The binder covers a surface on the target made of two parts: one face of a helix near the start of the chain, largely alanine and threonine, and a strand beside it that carries more polar and charged side chains. The target is a bacterial member of the nuclear transport factor 2 family, and the binder is a nanobody (VHH). Every structure here is modelled, and every verdict on binding is a prediction drawn from a score of the modelled interface; nothing has been measured.

Target sequence: MQADEAAIVATLDTKYQAAVKANDAAGMAAILADDFILVTGRGKAFTKQDLLEQARTKATIYEKQDELEQKVRLYGNTAVVTALLWEKGVADGKPFDKKLWFSDTYVKTPAGWKYVFGQASLALPE

Starting nanobody: QVQLQESGGGLVQPGGSLRLSCAASGTILRLYTNGWYRQAPGKERELVASILPGGSTNYAESVEGRFTISRDNVKNTLYLQMNSLKPEDTAMYYCRDFIHDSWGQGTQVTVSS

A model of the two together, with the target as the first chain:
Amino acid sequence: MQADEAAIVATLDTKYQAAVKANDAAGMAAILADDFILVTGRGKAFTKQDLLEQARTKATIYEKQDELEQKVRLYGNTAVVTALLWEKGVADGKPFDKKLWFSDTYVKTPAGWKYVFGQASLALPE
Amino acid sequence: QVQLQESGGGLVQPGGSLRLSCAASGTILRLYTNGWYRQAPGKERELVASILPGGSTNYAESVEGRFTISRDNVKNTLYLQMNSLKPEDTAMYYCRDFIHDSWGQGTQVTVSS
Repeated sequence: MQADEAAIVATLDTKYQAAVKANDAAGMAAILADDFILVTGRGKAFTKQDLLEQARTKATIYEKQDELEQKVRLYGNTAVVTALLWEKGVADGKPFDKKLWFSDTYVKTPAGWKYVFGQASLALPE
Repeated sequence: QVQLQESGGGLVQPGGSLRLSCAASGTILRLYTNGWYRQAPGKERELVASILPGGSTNYAESVEGRFTISRDNVKNTLYLQMNSLKPEDTAMYYCRDFIHDSWGQGTQVTVSS
């Protein structure tokens, strides 16, 4: 049922952001596709292994990693999640508190839905 | 520990309305996807409505236009407003908190003349 698939993908993306917040590399790895790519608002590309290493080393300590205004659109075995991400925490001793729009693309595989591609925007102006 | 308690079911005539409630503890409903499922005798549970953290809603085709899912973030309570009820809507209705894979005990809705 299409409504059920949207709820499943929405929940996976929420779990993924919770895993990022917790620097839980195993939780992230369970959701990320092996060939995953994130492209940031500055145009830098990160692989699955890059993101897992950032979690393992605790490169950022998060207070907030919340999806505001989350929406899911289904296209057969592909789903696109959009949301306004609120991030707050400390990186390299400096606090940050910012919001940015992103889209996350999921593909349904025999093993379930996997997060295959993310595109983040630059942070919203104050 | 997540606990979900449904209420508001009952016997109603075709064309009538009911409002189901699901009070939650141990979770904050607005942070997650929540939904209402139903199970008629001899059938599998089916999702009838869901609401995402951003407030987007989805409905099964069989209930679209008649049912409305909503959430009261102050009371931490999920609702299902059911209008224009049909005998086919007769079922046990359950709320679900997807991230914890948690279910309530159910509330019976019976639509009969």

Residues are numbered sequentially along each chain, not by an antibody scheme. On the target, the helical part runs from Ala3 to Ala18 and the strand from Glu67 to Val72. In the starting design, binder Tyr32 and Thr33 in CDR1 rest on target Thr14 and Ala7. Leu52 and Asn58 in CDR2 contact Ala10, Lys71 and Val72, and Ala3, respectively. In CDR3, Phe98 lies against Ala7 and Thr11, and Ile99 against Lys15. Two framework residues complete the interface: Tyr37 hydrogen-bonds to Asp4, and Leu47 packs against Ala3 and Asp4. Each variant below is compared with the parent, the best design at that point.

Variant 1: S50A

For this binder, S50A is predicted to help binding, by a large margin, and the variant becomes the parent. Residue 50 is in CDR2, where the serine makes only slight contact with target Ala3 and Ala7. The alanine keeps just a light touch on Ala7, so the contacts do not account for the gain. One possible reason is that a small nonpolar side chain suits these alanines better than a hydroxyl.

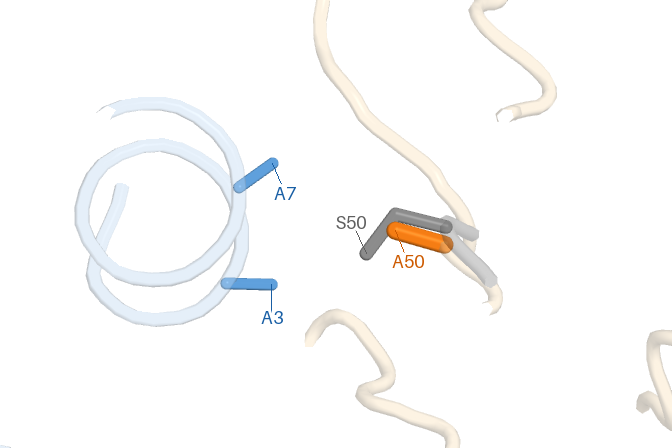
S50A at the interface, with the old side chain in gray, the new one in orange, and target residues Ala3 and Ala7 in blue. Here and below, any dashes link polar atoms that lie close in one sampled model; the text counts only contacts that most of the models share.

Variant 2: I99F

Should I99F be adopted, the model expects the target to be held much more tightly; the change is carried forward. In CDR3, Ile99 of the parent packs only against target Lys15. Phe99 keeps that contact and adds Thr14 and Ala18, covering more of the helix. The larger aromatic side chain probably gains from this wider nonpolar contact. Elsewhere, the backbone of binder Gly54 now hydrogen-bonds to the backbone of target Leu68.

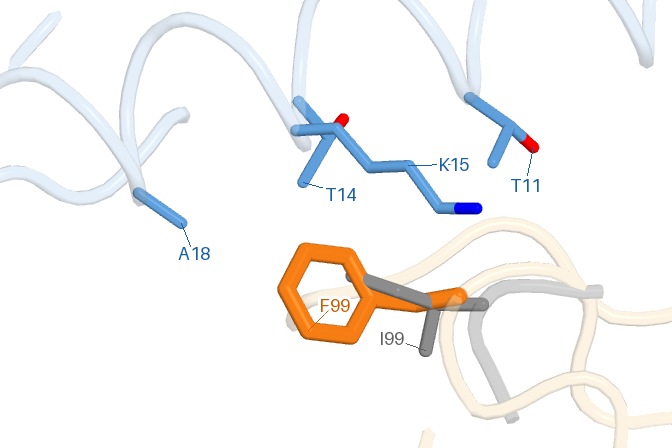
I99F beside target residues Thr11, Thr14, Lys15 and Ala18.

Variant 3: G54N

If the binder takes on G54N, its predicted engagement with the target is severely impaired, and the parent stands. Gly54 is in CDR2, where its backbone pairs with that of target Leu68 on the strand. With asparagine the model no longer settles on a dependable bound arrangement, so no new contacts can be read. Glycine has no side chain to accommodate, and the likely difficulty is that there is little room here for a larger residue.

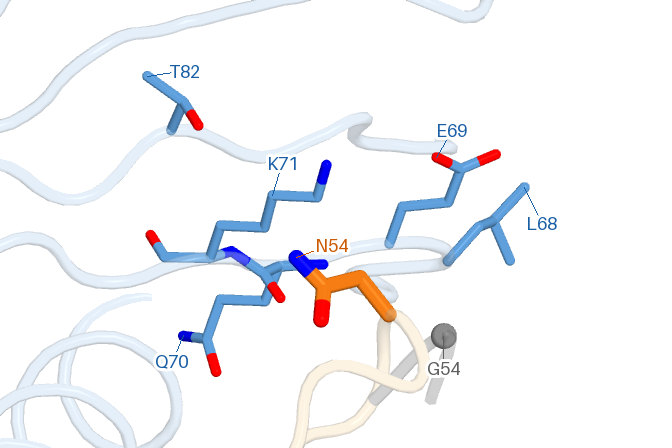
G54N laid onto the parent's pose, near target residues Leu68, Glu69, Gln70, Lys71 and Thr82.

Variant 4: L52I

If L52I is made, binding to the target is predicted to be far poorer, so leucine is retained. Leu52, in CDR2, bridges the two parts of the site, touching Ala10 on the helix and Gln70, Lys71 and Val72 on the strand. Isoleucine keeps all of these except Gln70, and the backbone hydrogen bond between binder Gly54 and target Leu68 disappears. The two side chains are equally greasy and similar in size, so the difference probably lies in shape: isoleucine branches closer to the backbone. The lost contacts alone look modest for so large a drop.

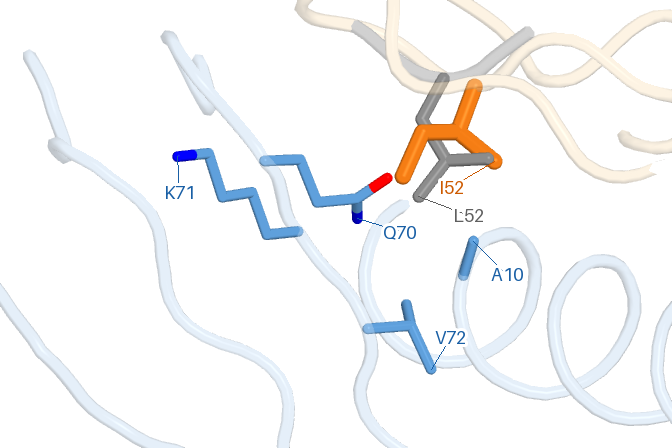
L52I against target residues Ala10, Gln70, Lys71 and Val72.

Variant 5: L52F

The predicted change in binding for L52F is essentially none, and the parent is kept. At the same CDR2 position, phenylalanine gives up the strand contacts with Gln70, Lys71 and Val72 and turns to the helix, packing against Ala6, Ala7 and Ala10. Around it, binder Ser56 gains a hydrogen bond to the backbone of target Gln70, while binder Asn58 loses its packing on Ala3. These gains and losses plausibly offset one another, with the aromatic ring finding a nonpolar surface of its own among the alanines.

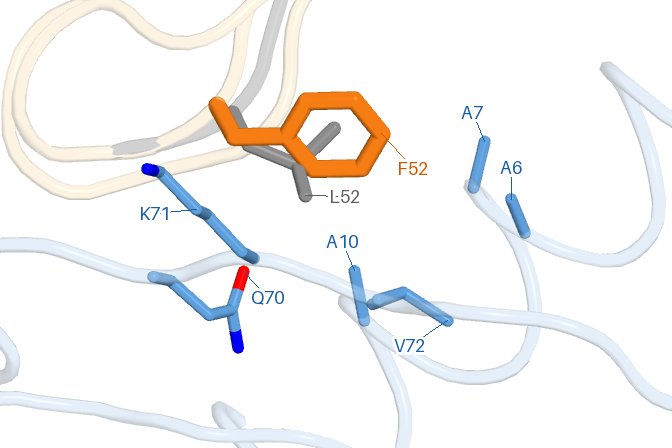
L52F with target residues Ala6, Ala7, Ala10, Gln70, Lys71 and Val72.

Variant 6: S56Y

The effect of S56Y on binding is predicted to be neutral, and the parent is unchanged. Ser56 lies at the edge of CDR2 and has only marginal contact with target Gln70 and Lys71. Tyrosine reaches further and packs against Lys71. The added contact brings no predicted benefit, perhaps because a lysine side chain at the edge of an interface is mobile and offers little firm surface.

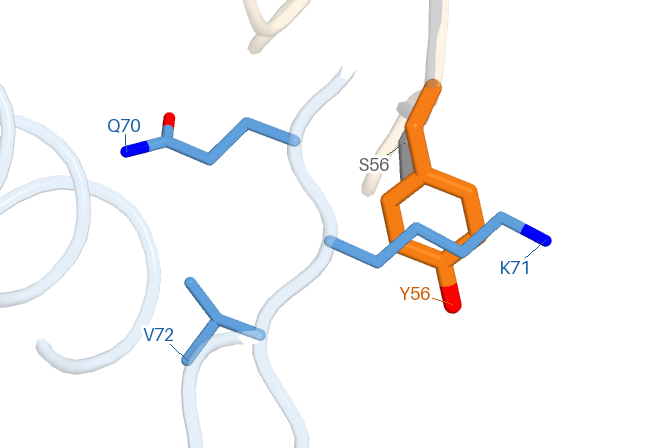
S56Y near target residues Gln70, Lys71 and Val72.

Variant 7: F98G

For this binder, F98G is predicted to hinder binding, and the parent is retained. Phe98 in CDR3 packs against target Ala7 and Thr11, in the middle of the helical surface. Glycine leaves only a faint contact with Thr11. The loss most likely reflects the missing aromatic side chain, which had covered a nonpolar part of the helix.

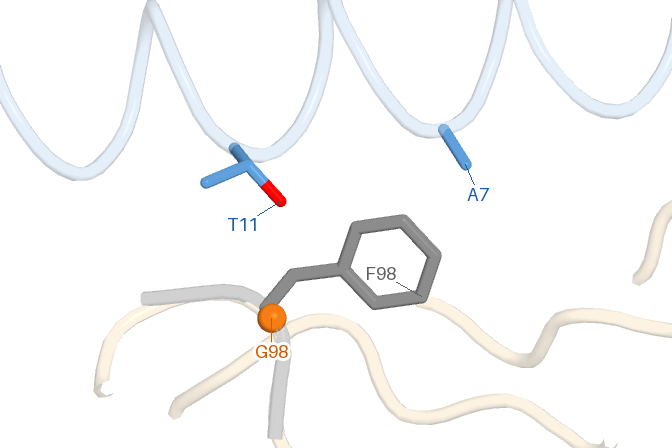
F98G over target residues Ala7 and Thr11.

Variant 8: S56N

Should S56N be adopted, the target is predicted to be held about equally tightly, so the parent stays. The slight contact of Ser56 with target Gln70 and Lys71 becomes a hydrogen bond from the asparagine side chain to the backbone of Gln70. As with tyrosine at this position, a new contact does not bring a better prediction. A polar bond at an edge may replace one with water and so add little.

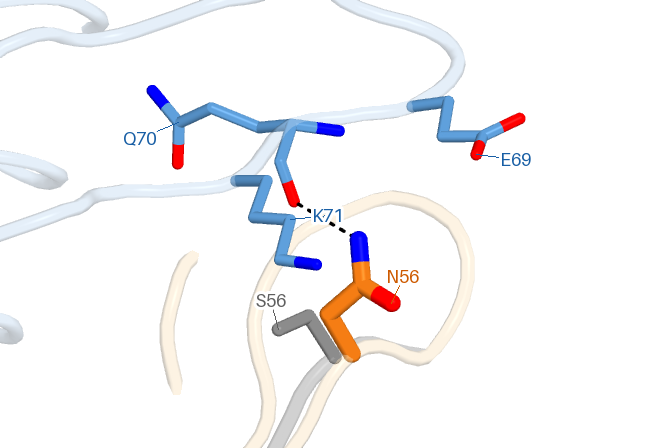
S56N beside target residues Glu69, Gln70 and Lys71.

Variant 9: A50E + L52I + F98Y

If the binder takes on A50E, L52I and F98Y together, its engagement with the target is predicted to be badly impaired, and none of the three is carried forward. In the parent, Ala50 lightly touches target Ala7, Leu52 spans Ala10 and the strand residues Gln70, Lys71 and Val72, and Phe98 packs against Ala7 and Thr11. The variant yields no bound arrangement the model can trust. L52I is strongly unfavorable by itself, so it may account for much of the drop. Glu50 would also bring a charge close to alanines, but the shares of A50E and F98Y cannot be separated here.

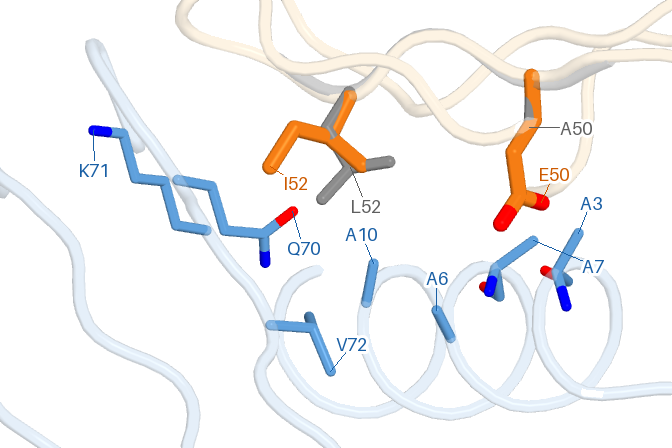
A50E and L52I laid onto the parent's pose, near target residues Ala3, Ala6, Ala7, Ala10, Gln70, Lys71 and Val72.

Variant 10: F99K

If F99K is made, binding to the target is predicted to be far poorer, and Phe99 remains. In the parent this CDR3 side chain packs against target Thr14, Lys15 and Ala18. With lysine the model finds no reliable pose. A plausible reason is charge: the new lysine would face target Lys15, like against like, and the aromatic surface would be gone.

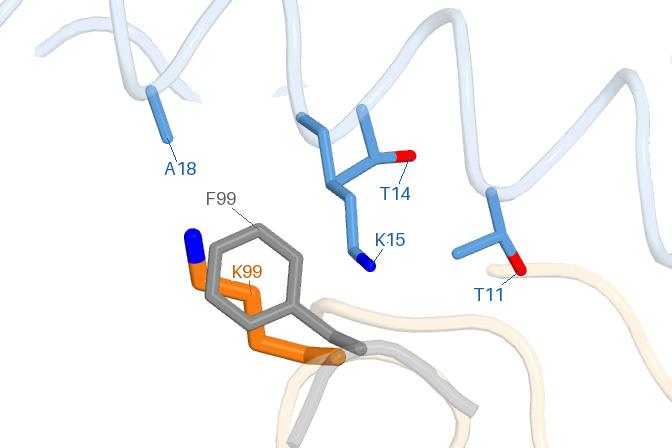
F99K laid onto the parent's pose, near target residues Thr11, Thr14, Lys15 and Ala18.

Variant 11: P53I

For P53I, the predicted change in binding is close to none, and the parent is kept. Pro53, in CDR2, packs against target Gln70 and shares a backbone hydrogen bond with it. Isoleucine keeps both and extends its packing to Glu67 and Leu68. Binder Tyr37 also gains packing on Asp4. Against that, binder Tyr32 loses Thr14, Leu52 loses Gln70, and the backbone bond between Gly54 and Leu68 is gone. The local gain seems to be paid for elsewhere.

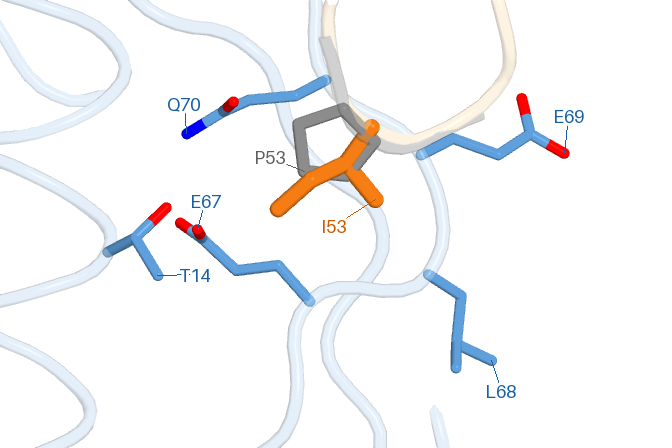
P53I with target residues Thr14, Glu67, Leu68, Glu69 and Gln70.

Variant 12: P53S

The effect of P53S on binding is predicted to be negative, and proline stays in the parent. Serine only grazes target Glu67 and Gln70, and the backbone hydrogen bond to Gln70 is lost along with the packing. Binder Leu52 also loses Gln70, and Gly54 its bond to Leu68. A small polar side chain probably offers too little nonpolar surface to hold this part of CDR2 against the strand.

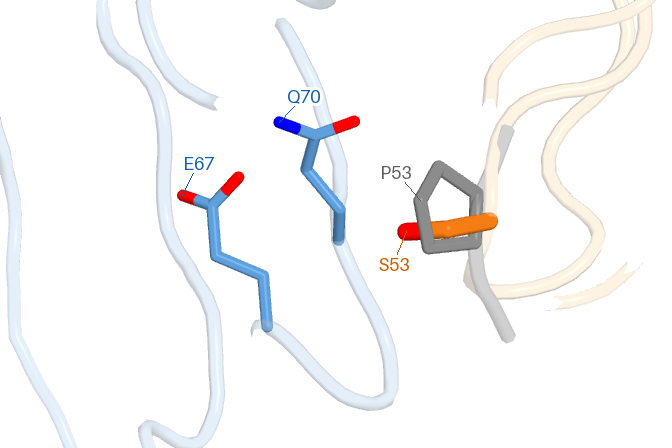
P53S near target residues Glu67 and Gln70.

Variant 13: T33V

For this binder, T33V is predicted to hinder binding, so the parent is unchanged. Thr33 in CDR1 packs against target Ala7. Valine, nearly the same size, keeps that contact and adds Ala10, so the contacts would suggest a gain, not a loss. The one clear chemical difference is the missing hydroxyl, but nothing recorded at the interface shows what it does.

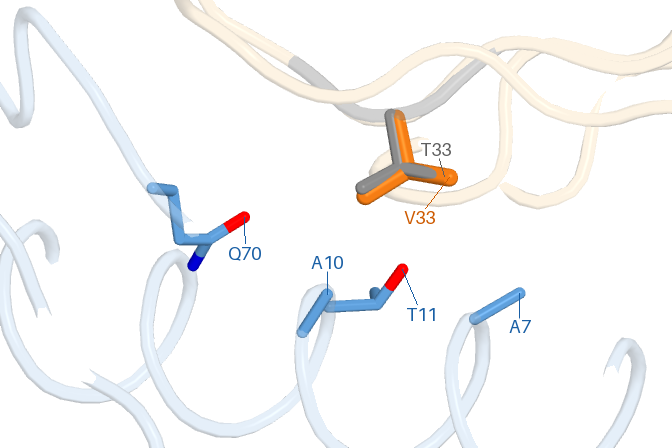
T33V beside target residues Ala7, Ala10, Thr11 and Gln70.

Variant 14: G54L

Should G54L be adopted, the target is predicted to be held far more weakly, and Gly54 is kept. As with asparagine here, the model reaches no dependable pose, and the parent's backbone bond to target Leu68 cannot be confirmed. Since a polar and a greasy side chain fare equally badly, size is a likelier problem than polarity.

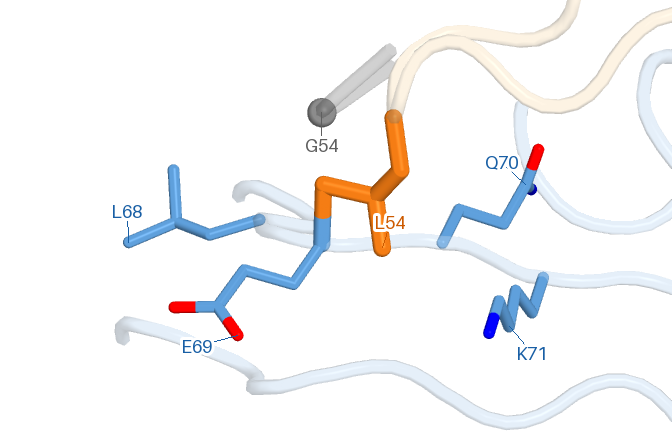
G54L near target residues Leu68, Glu69, Gln70 and Lys71.

Variant 15: L31R

If the binder takes on L31R, its predicted engagement with the target is preserved, with no gain to carry forward. Leu31, in CDR1, only brushes target Thr14 and Asp66. Arginine keeps the light touch on Thr14 but not the one on Asp66, so no salt bridge with that acidic residue appears. The position seems too peripheral for the change to matter.

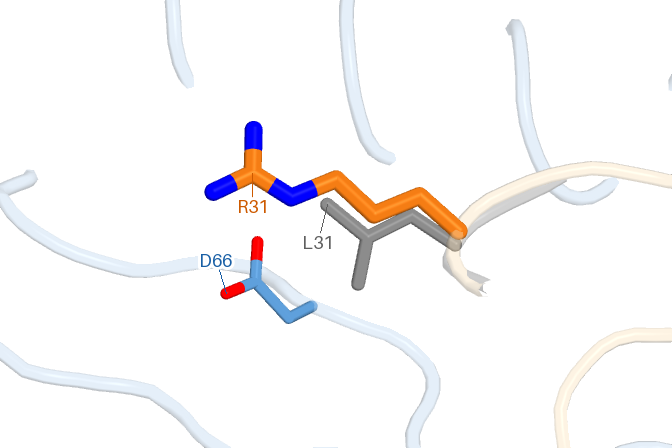
L31R near target residue Asp66.

Variant 16: I28T + P53V + N58I

If I28T, P53V and N58I are made together, binding to the target is predicted to be better, and all three enter the parent. Residue 28, in CDR1, has no steady contact with the target before or after. In CDR2, Val53 keeps the packing and backbone hydrogen bond to Gln70 that Pro53 had, and adds Leu68. Ile58 keeps Asn58's contact with Ala3 and adds Ala6. Binder Tyr37 gains packing on Asp4, while Gly54 loses its backbone bond to Leu68. The added nonpolar contact at 53 and 58 may explain the gain, but no variant separates the three changes.

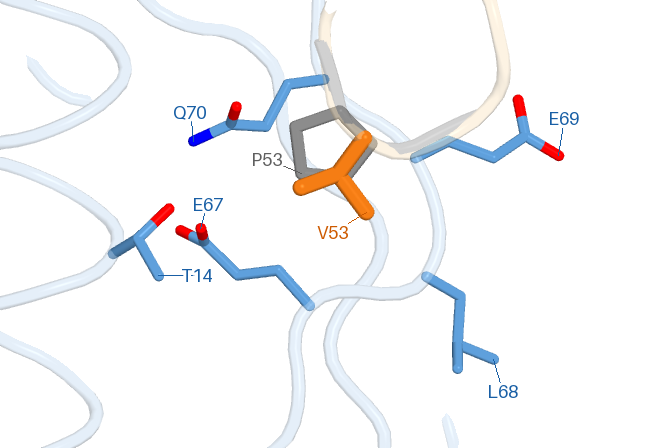
P53V with target residues Thr14, Glu67, Leu68, Glu69 and Gln70.

The best design overall

The last variant is the best of the series. It differs from the starting nanobody by I28T, S50A, P53V, N58I and I99F, and is predicted to bind far better, with a confidently modelled interface.

Final nanobody: QVQLQESGGGLVQPGGSLRLSCAASGTTLRLYTNGWYRQAPGKERELVAAILVGGSTIYAESVEGRFTISRDNVKNTLYLQMNSLKPEDTAMYYCRDFFHDSWGQGTQVTVSS

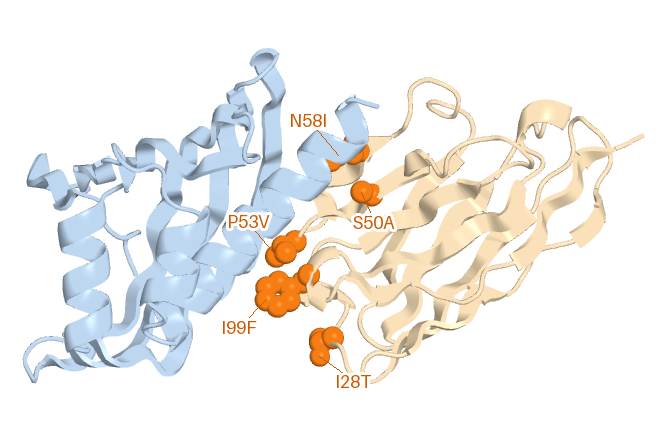
The whole final complex, with the target in pale blue, the binder in pale orange, and the side chains that differ from the start as orange spheres.

What this surface favors

The predictions favor a binder that lays nonpolar side chains along the alanine-rich helix. Position 99 wants a large aromatic, which covers Thr14, Lys15 and Ala18; a positive charge there is strongly disfavored. Position 98 needs more than glycine, and phenylalanine serves well over Ala7 and Thr11. Position 50 favors a small alanine over serine. Position 52 accepts leucine or phenylalanine but not isoleucine, so shape matters there as well as greasiness.

Against the strand, position 53 should keep its packing and backbone bond to Gln70. Proline and isoleucine do so about equally well, serine does not, and valine appears in the best design, though its own share is unproven. The same doubt applies to isoleucine at 58. Position 54 should remain glycine, even though its hydrogen bond to Leu68 seems dispensable: the best design lacks it. Threonine is preferred to valine at 33, for reasons the contacts do not reveal. Positions 31 and 56 tolerate the changes tried, and new contacts at 56 bring no predicted benefit. What to avoid, then, is bulk at 54, positive charge at 99, and the loss of nonpolar surface at 53 or 98.